Designing an antibody Fv against 2-amino-4-hydroxy-6-hydroxymethyldihydropteridine pyrophosphokinase

Target sequence: MSLDNTTAYLLLGGNLGNRVQNLKDAIAFLAQDAGEIIAQSAVYETAAWGKTDQPAFLNQAVAIETQLTALELLEKALNIEEKLGRIRLEKWGERLIDIDLILFGEEIINIESKLNIPHPYMQDRKFVMKPLAEIAPNVIHPILKKTIFELNCNILDDLNVIKIH

Starting Fv, with VH and VL each numbered sequentially: VH: EVQLVESGGGVVQPGGSLRLSCAVSGFTLSKVQMHWVRQAPGKGLDWVSLIRYDSSEKYYADSVKGRFTISRDSSKNSLYLQMNSLRTEDTALYYCAKSIQRGGLGYSIGFDIWGQGTMVTVSS VL: DIQMTQSPSSLSASVGDRVTITCRASQSIFFFLNWYQQKPGKAPKLLIYVASILASGVPSRFSGSGSGTDFTLTISSLQPEDFATYYCQQNDDSTATFGPGTKVDIK

Predicted structure:
Amino acid sequence: MSLDNTTAYLLLGGNLGNRVQNLKDAIAFLAQDAGEIIAQSAVYETAAWGKTDQPAFLNQAVAIETQLTALELLEKALNIEEKLGRIRLEKWGERLIDIDLILFGEEIINIESKLNIPHPYMQDRKFVMKPLAEIAPNVIHPILKKTIFELNCNILDDLNVIKIH
Amino acid sequence: EVQLVESGGGVVQPGGSLRLSCAVSGFTLSKVQMHWVRQAPGKGLDWVSLIRYDSSEKYYADSVKGRFTISRDSSKNSLYLQMNSLRTEDTALYYCAKSIQRGGLGYSIGFDIWGQGTMVTVSS
Amino acid sequence: DIQMTQSPSSLSASVGDRVTITCRASQSIFFFLNWYQQKPGKAPKLLIYVASILASGVPSRFSGSGSGTDFTLTISSLQPEDFATYYCQQNDDSTATFGPGTKVDIK
């Protein structure tokens, strides 16, 4: 456990069940188990990639002040996903909720296939950058050395990401 | 319901070949990392091979590298293990298994769904 | 390559006993350690993943702990249906490694 607070940025997402309530429940668990929620973006909707019979994804970015390390925060996120996903899903490739760590202060962490911070290819995906830029426009990407605002402006991703809340 | 059903096992002489199949139902195989795991009679679990979700990369245990080939056919929702140059030490019950897939940004943890296995006996 | 060891290789215990099984990795795997239960004649079943998270449907008497190289599976009050062999396992996107197993016999 870190003695200092660190601001972490998370992306929440899901396309099954009561999508808005699942986002709210995930935020409540994060506030209980991981730290203080200091910002939440609007909820954004994108089409489900690769499947036509599934609901569109909702995404929301949150900022959390935490005394946890990045690995401890990941462990909490995985536990929350399990708690919320105890409702059995009928189809694979779908998940009740995902909680992805995007940034953790200025840290650069690369544990292949397990934890990569900054999140790989975040700068190329509207569903990540649009909600993140709403709550963290002036945060500097520790590798690309540009603000989140600048990175969001340069995205070439053509997916339709629409604020719905 | 999610199921994995292995088939294609049998008795074969050393140096022979077999092709195992794993029929998948209840999920789309192309979005999932799949594994083969074997268990010799009375022995522990021994990982054999994996294929990543998009089939771009395949990995093998050293003991089978160059002899076994993992593949999948998404149109048949089936996973395969082509086993060549079989040895007596390849005698085992062969399971297919599915990793837990997490996040749209893609990595896997733990094997949450297993088949019941298909027996391969290599003896002269 | 990461080697996994388990201790003990086997044990006998009575219903109601607290049982502890340990697993050691040859190098740090952080908390990315899984536990499986296998009953005779059955496929393995995932019990715990990421060192401590109970898989769906697993009774709360099972718990896991540890990080780095040393991990523990605990059964707080052993039940007759817990007669099985328990395997620890680590995996990434290129390999997986199982421990040798711990056989638990019920007296």

All structures and binding outcomes here are computational predictions, and none has been measured.

1. Will the target be bound less tightly after VL S52K? No, it is predicted to be bound about as tightly. In CDR-L2, serine hydrogen-bonds to the target's helical E75, whereas lysine packs against it and forms a salt bridge, and the pose shifts. Pairing charges with a flexible side chain may be worth little more than the bond it replaces. The starting design remains the reference, meaning the best design so far.

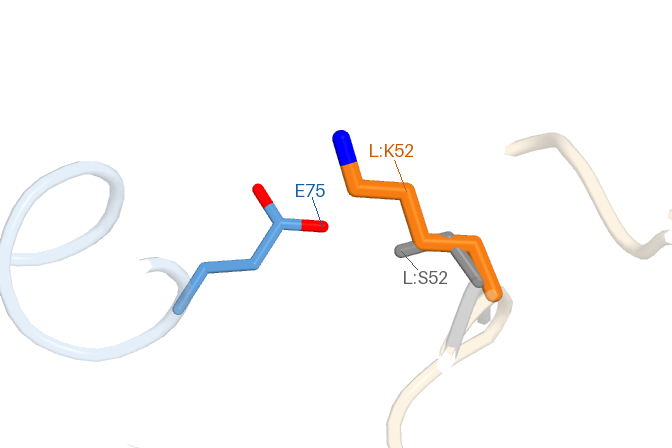
VL S52K beside the target's E75, with the old side chain gray, the new one orange and target residues blue. The close-ups each come from a single predicted structure, whose polar contacts are dashed; the text goes by what most predictions agree on, which may be fewer bonds.

2. Could VH S108T, VH I109L and VL D92L together cost the binder some of its grip? No, the predicted grip tightens. The original residues, in CDR-H3 and CDR-L3, only graze the target. Now VH T108 makes a backbone hydrogen bond to the target's K114, VH L109 packs against its L78, and VL L92 against its E112. A closer fit probably helps, though no single swap can take the credit. All three are carried forward.

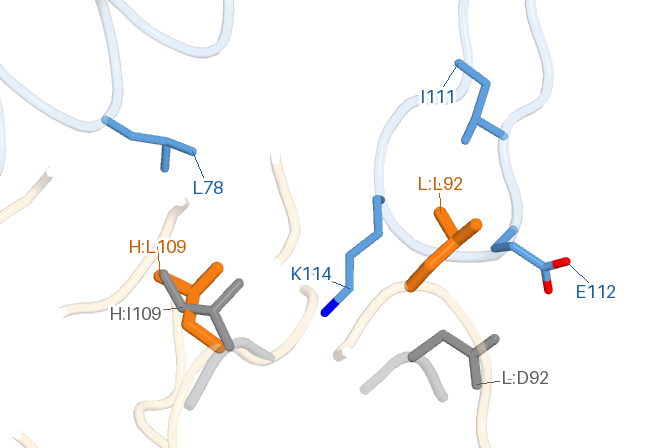
VL D92L and VH I109L near the target's L78, I111, E112 and K114, with the old binder laid onto the new pose.

3. Does VL N91D confer improved recognition of the target? Yes, predicted recognition improves. This CDR-L3 position keeps its backbone hydrogen bond to the target's K114 and adds a salt bridge to the same lysine. Aspartate is nearly the same shape as asparagine, so it likely supplies a complementary charge without disturbing the fit. This variant becomes the reference.

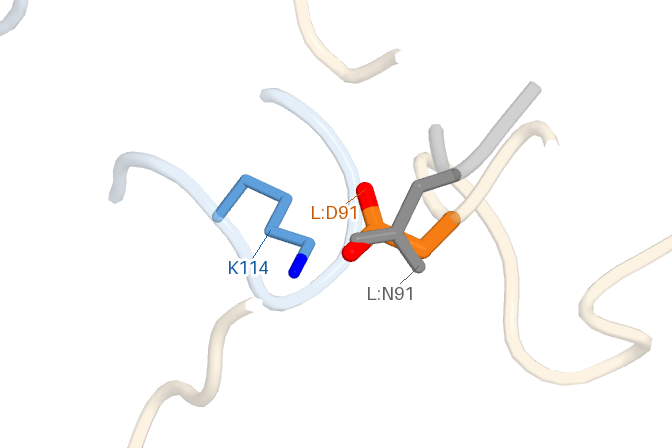
VL N91D with the target's K114.

4. Compared with the reference, does the VL D93I variant bind better? No, predicted binding is on a par. In CDR-L3, the aspartate only brushes the target's E112, and isoleucine finds no lasting contact. Nearby changes may cancel out: VL S94 gains a hydrogen bond to E112, while VL L92 stops packing against it. The swap is set aside.

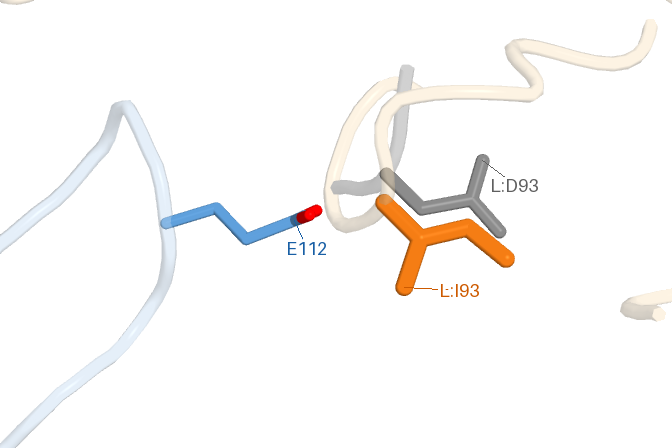
VL D93I near the target's E112.

5. If the VL I53L variant were made, would it lose grip on the target? No, its grip is expected to tighten. Both isomers pack from CDR-L2 against the target's helical L78, N79 and E82, so the direct contacts do not explain the gain. Leucine's different branching may seat the Fv better. Elsewhere, VH Y59 gains a hydrogen bond to the target's E112, although some packing is lost. VL L53 joins the reference.

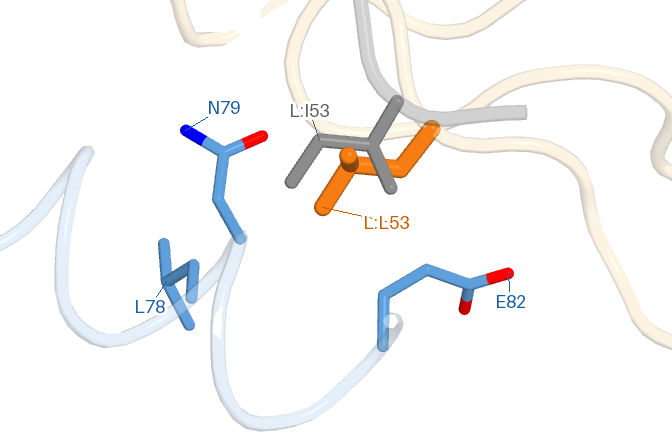
VL I53L against the target's L78, N79 and E82.

6. Will the target be bound less tightly after VL L54P? No, the prediction is about the same. This CDR-L2 leucine scarcely reaches the target's E82, while proline packs against it. The added contact appears too minor to matter, and the reference keeps its leucine.

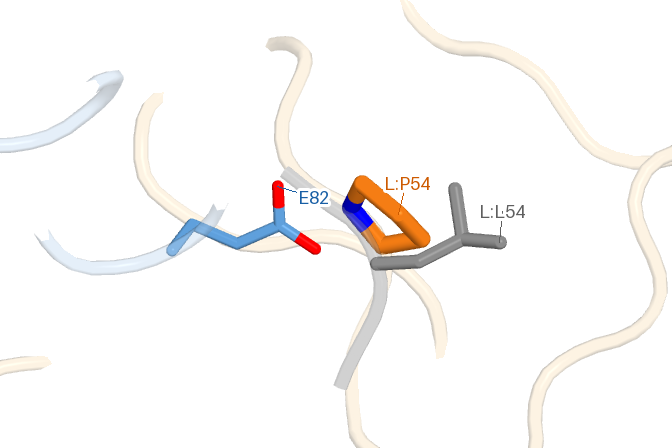
VL L54P beside the target's E82.

7. Could VH Y107E cost the binder some of its grip? Yes, the predicted grip loosens. The CDR-H3 tyrosine packs against the target's D100, S113, K114, L115 and H119, and hydrogen-bonds to the backbone of its N116. Glutamate retains only the packing on S113 and K114, forming no salt bridge with that lysine. It apparently cannot replace the broad ring and its hydroxyl, so tyrosine stays.

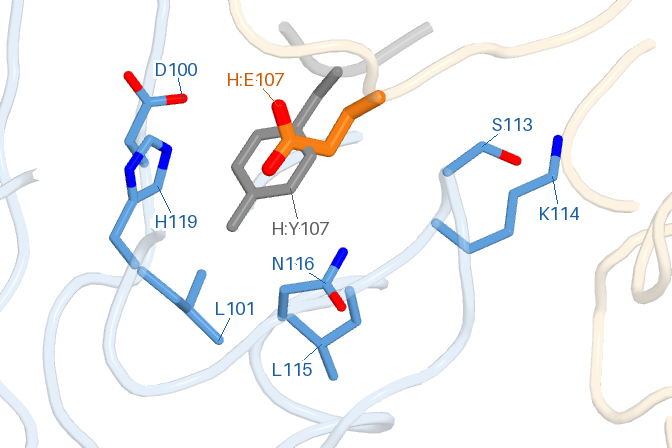
VH Y107E among the target's D100, L101, S113, K114, L115, N116 and H119.

8. Does VL Y49R confer improved recognition of the target? No, predicted recognition worsens. In the reference, this framework tyrosine lies at the very edge of contact with the target's E82. Arginine forms a salt bridge there, but the pose shifts, and hydrogen bonds from VH Y59 to the target's E112 and from the VH L105 backbone to its H119 disappear. The rearrangement may cost more than the charge pair earns. The swap is dropped.

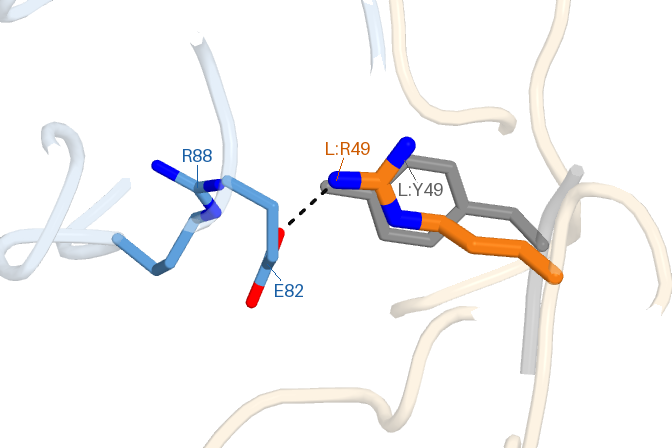
VL Y49R near the target's E82 and R88.

9. Compared with the reference, does the VL F30H variant bind better? No, computed binding is comparable. Histidine packs from CDR-L1 against the target's helical L71, as phenylalanine does. A smaller, more polar ring seems sufficient for this contact, but with no advantage it is not adopted.

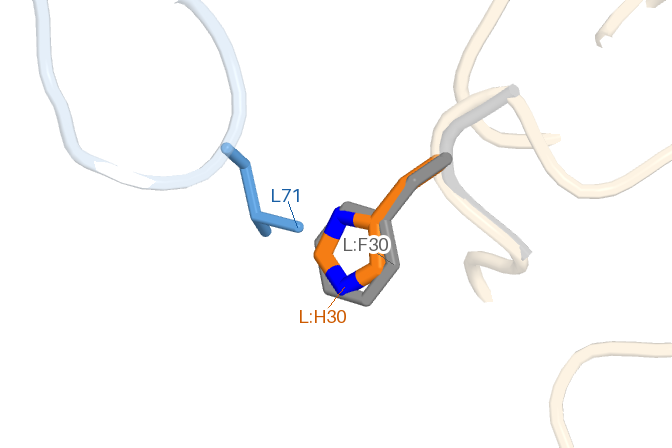
VL F30H against the target's L71.

10. If the VH F111M variant were made, would it lose grip on the target? No, its predicted grip would tighten. Neither side chain at this CDR-H3 position touches the target steadily, so the effect is presumably indirect, perhaps from flexible methionine letting the loop settle differently. VL F32 regains packing on the target's L74, VL L92 on its E112, and VL D91 recovers its backbone hydrogen bond to K114. VH E57 also moves away from the like-charged E112, though VH Y59 loses its bond there. This variant is the new reference.

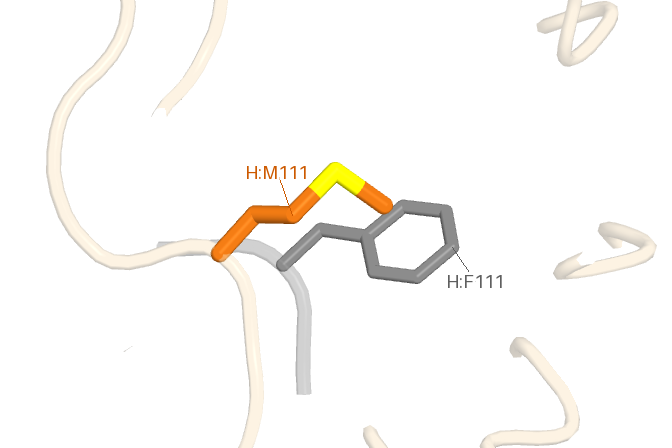
VH F111M, with no target residue close enough to be drawn.

11. Will the target be bound less tightly after VL F30Y? No, it is modelled as bound about equally tightly. Both rings pack against the target's L71 and I111, and the added hydroxyl makes no new bond to the target. Together with the histidine result, this suggests that the site tolerates various rings. Phenylalanine is retained.

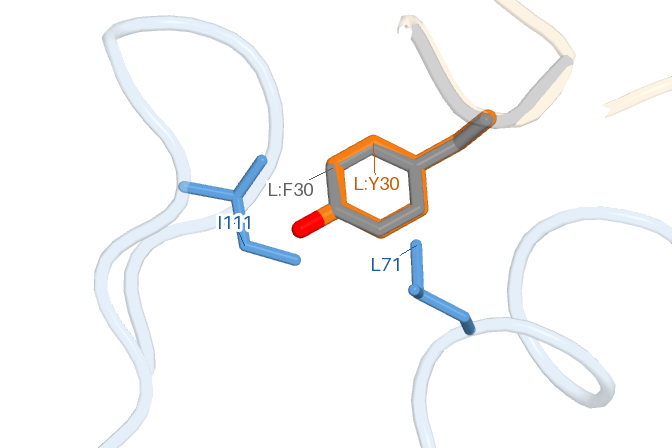
VL F30Y against the target's L71 and I111.

12. Could VH Q33E cost the binder some of its grip? Yes, the computed grip loosens. Neither residue at this CDR-H1 position makes a lasting target contact, leaving the cause unclear. The new negative charge may unsettle neighboring CDR-H3, where VH Y107 loses its packing on the target's L115. Glutamine stays.

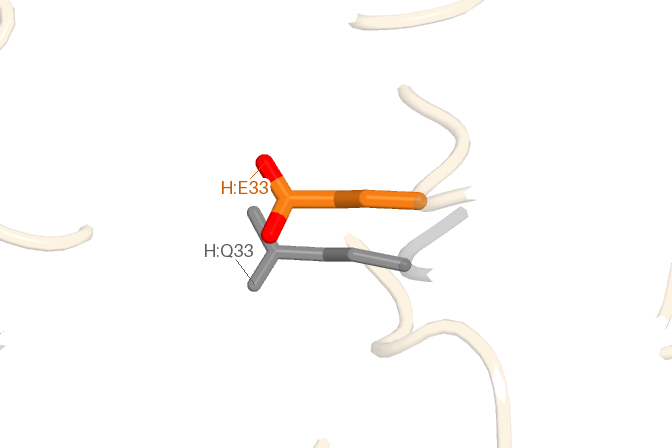
VH Q33E, with no target residue near enough to be shown.

13. Does VH R102F confer improved recognition of the target? No, recognition is predicted to worsen. From CDR-H3, arginine packs against the target's L78, forms salt bridges with its E81 and D100, and hydrogen-bonds to its I99 backbone, despite the like-charged R95 nearby. Phenylalanine packs against L74, L78 and K114 but makes none of those polar bonds, and neighboring VH G103 loses its backbone hydrogen bond to the target's D98. Extra packing seems a poor trade at this acidic site, and the reference keeps arginine.

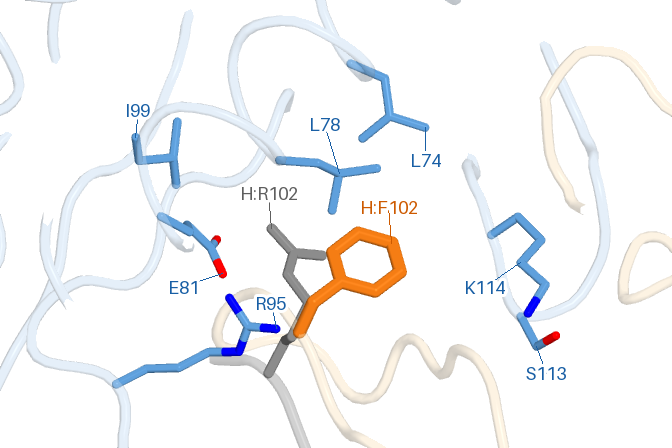
VH R102F among the target's L74, L78, E81, R95, I99, S113 and K114.

14. Compared with the reference, does the VH Y107V variant bind better? No, predicted binding declines sharply. Tyrosine spans the target's S113, K114, L115 and H119 and bonds to its N116 backbone, whereas short valine reaches only K114. VH R102 also loses its bonds to the target's I99 and D100. As with glutamate, removing the ring likely leaves the site underfilled, and here the disruption seems to spread along CDR-H3. The swap is rejected.

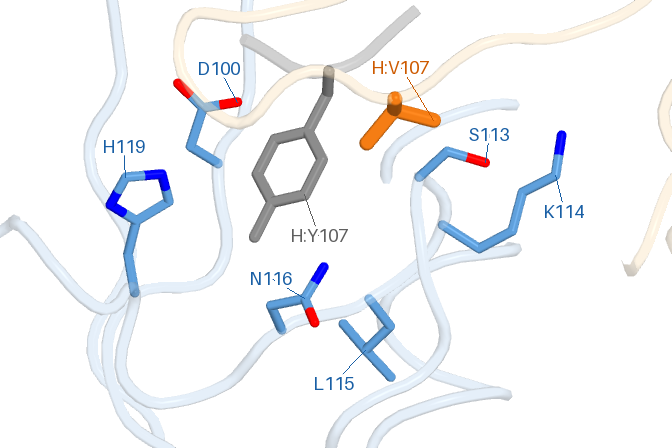
VH Y107V among the target's D100, S113, K114, L115, N116 and H119.

15. If the VH I100V variant were made, would it lose grip on the target? Yes, its grip is expected to loosen. The CDR-H3 isoleucine packs against the target's loop residue R95, which valine, one carbon smaller, hardly reaches. VL L92 and VL D93 also lose their packing on the target's E112. That extra carbon probably helps hold the fit, so isoleucine remains.

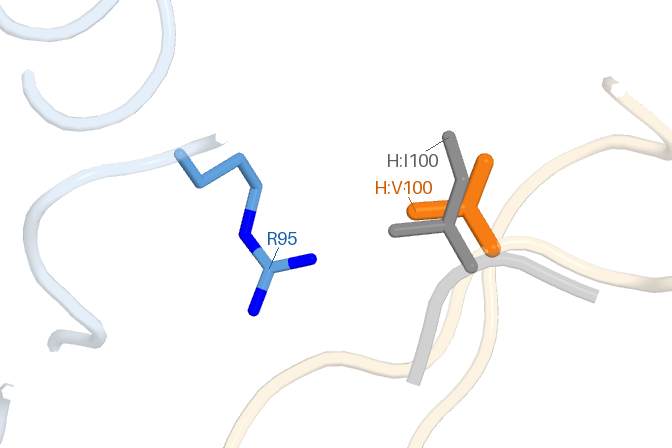
VH I100V beside the target's R95.

The best design overall comes from variant 10 and carries VH S108T, I109L and F111M with VL I53L, N91D and D92L. It is predicted to bind far better than the starting Fv, with a confidently modelled interface.

Final sequence: VH: EVQLVESGGGVVQPGGSLRLSCAVSGFTLSKVQMHWVRQAPGKGLDWVSLIRYDSSEKYYADSVKGRFTISRDSSKNSLYLQMNSLRTEDTALYYCAKSIQRGGLGYTLGMDIWGQGTMVTVSS VL: DIQMTQSPSSLSASVGDRVTITCRASQSIFFFLNWYQQKPGKAPKLLIYVASLLASGVPSRFSGSGSGTDFTLTISSLQPEDFATYYCQQDLDSTATFGPGTKVDIK

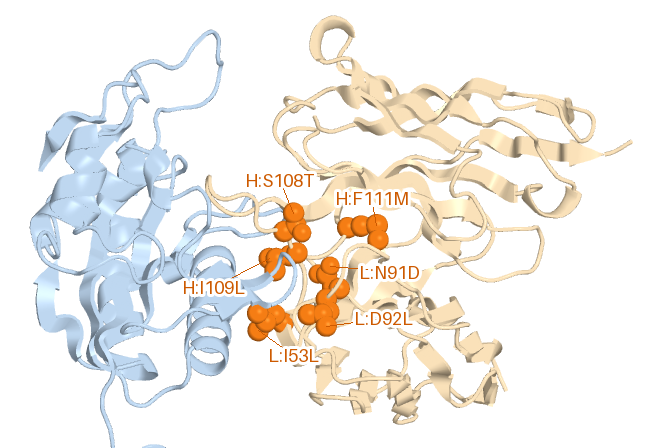
The whole final complex, with the target pale blue, the binder pale orange and side chains that differ from the start as orange spheres.

For this target, the predictions favor a CDR-H3 with arginine at VH 102 to engage the target's E81 and D100, tyrosine at VH 107 to cover its S113 to N116 stretch and H119, and isoleucine at VH 100 against its R95. The target's K114 suits an acidic partner at VL 91. Its helical face is met by rings at VL 30 to 32 around L71 and L74, with some freedom at VL 30, and by leucine at VL 53 against L78, N79 and E82. Methionine at VH 111 appears to help indirectly, while VH T108, VH L109 and VL L92 are supported only as a set.

The predictions argue against shrinking VH Y107 or VH I100, trading the charge of VH R102 for a ring, or placing glutamate at VH 33. Nor is a new salt bridge a benefit in itself: lysine at VL 52 brings no predicted gain and arginine at VL 49 a loss, both with a shifted pose. The favored charge pair, at VL 91, builds on a contact already in place.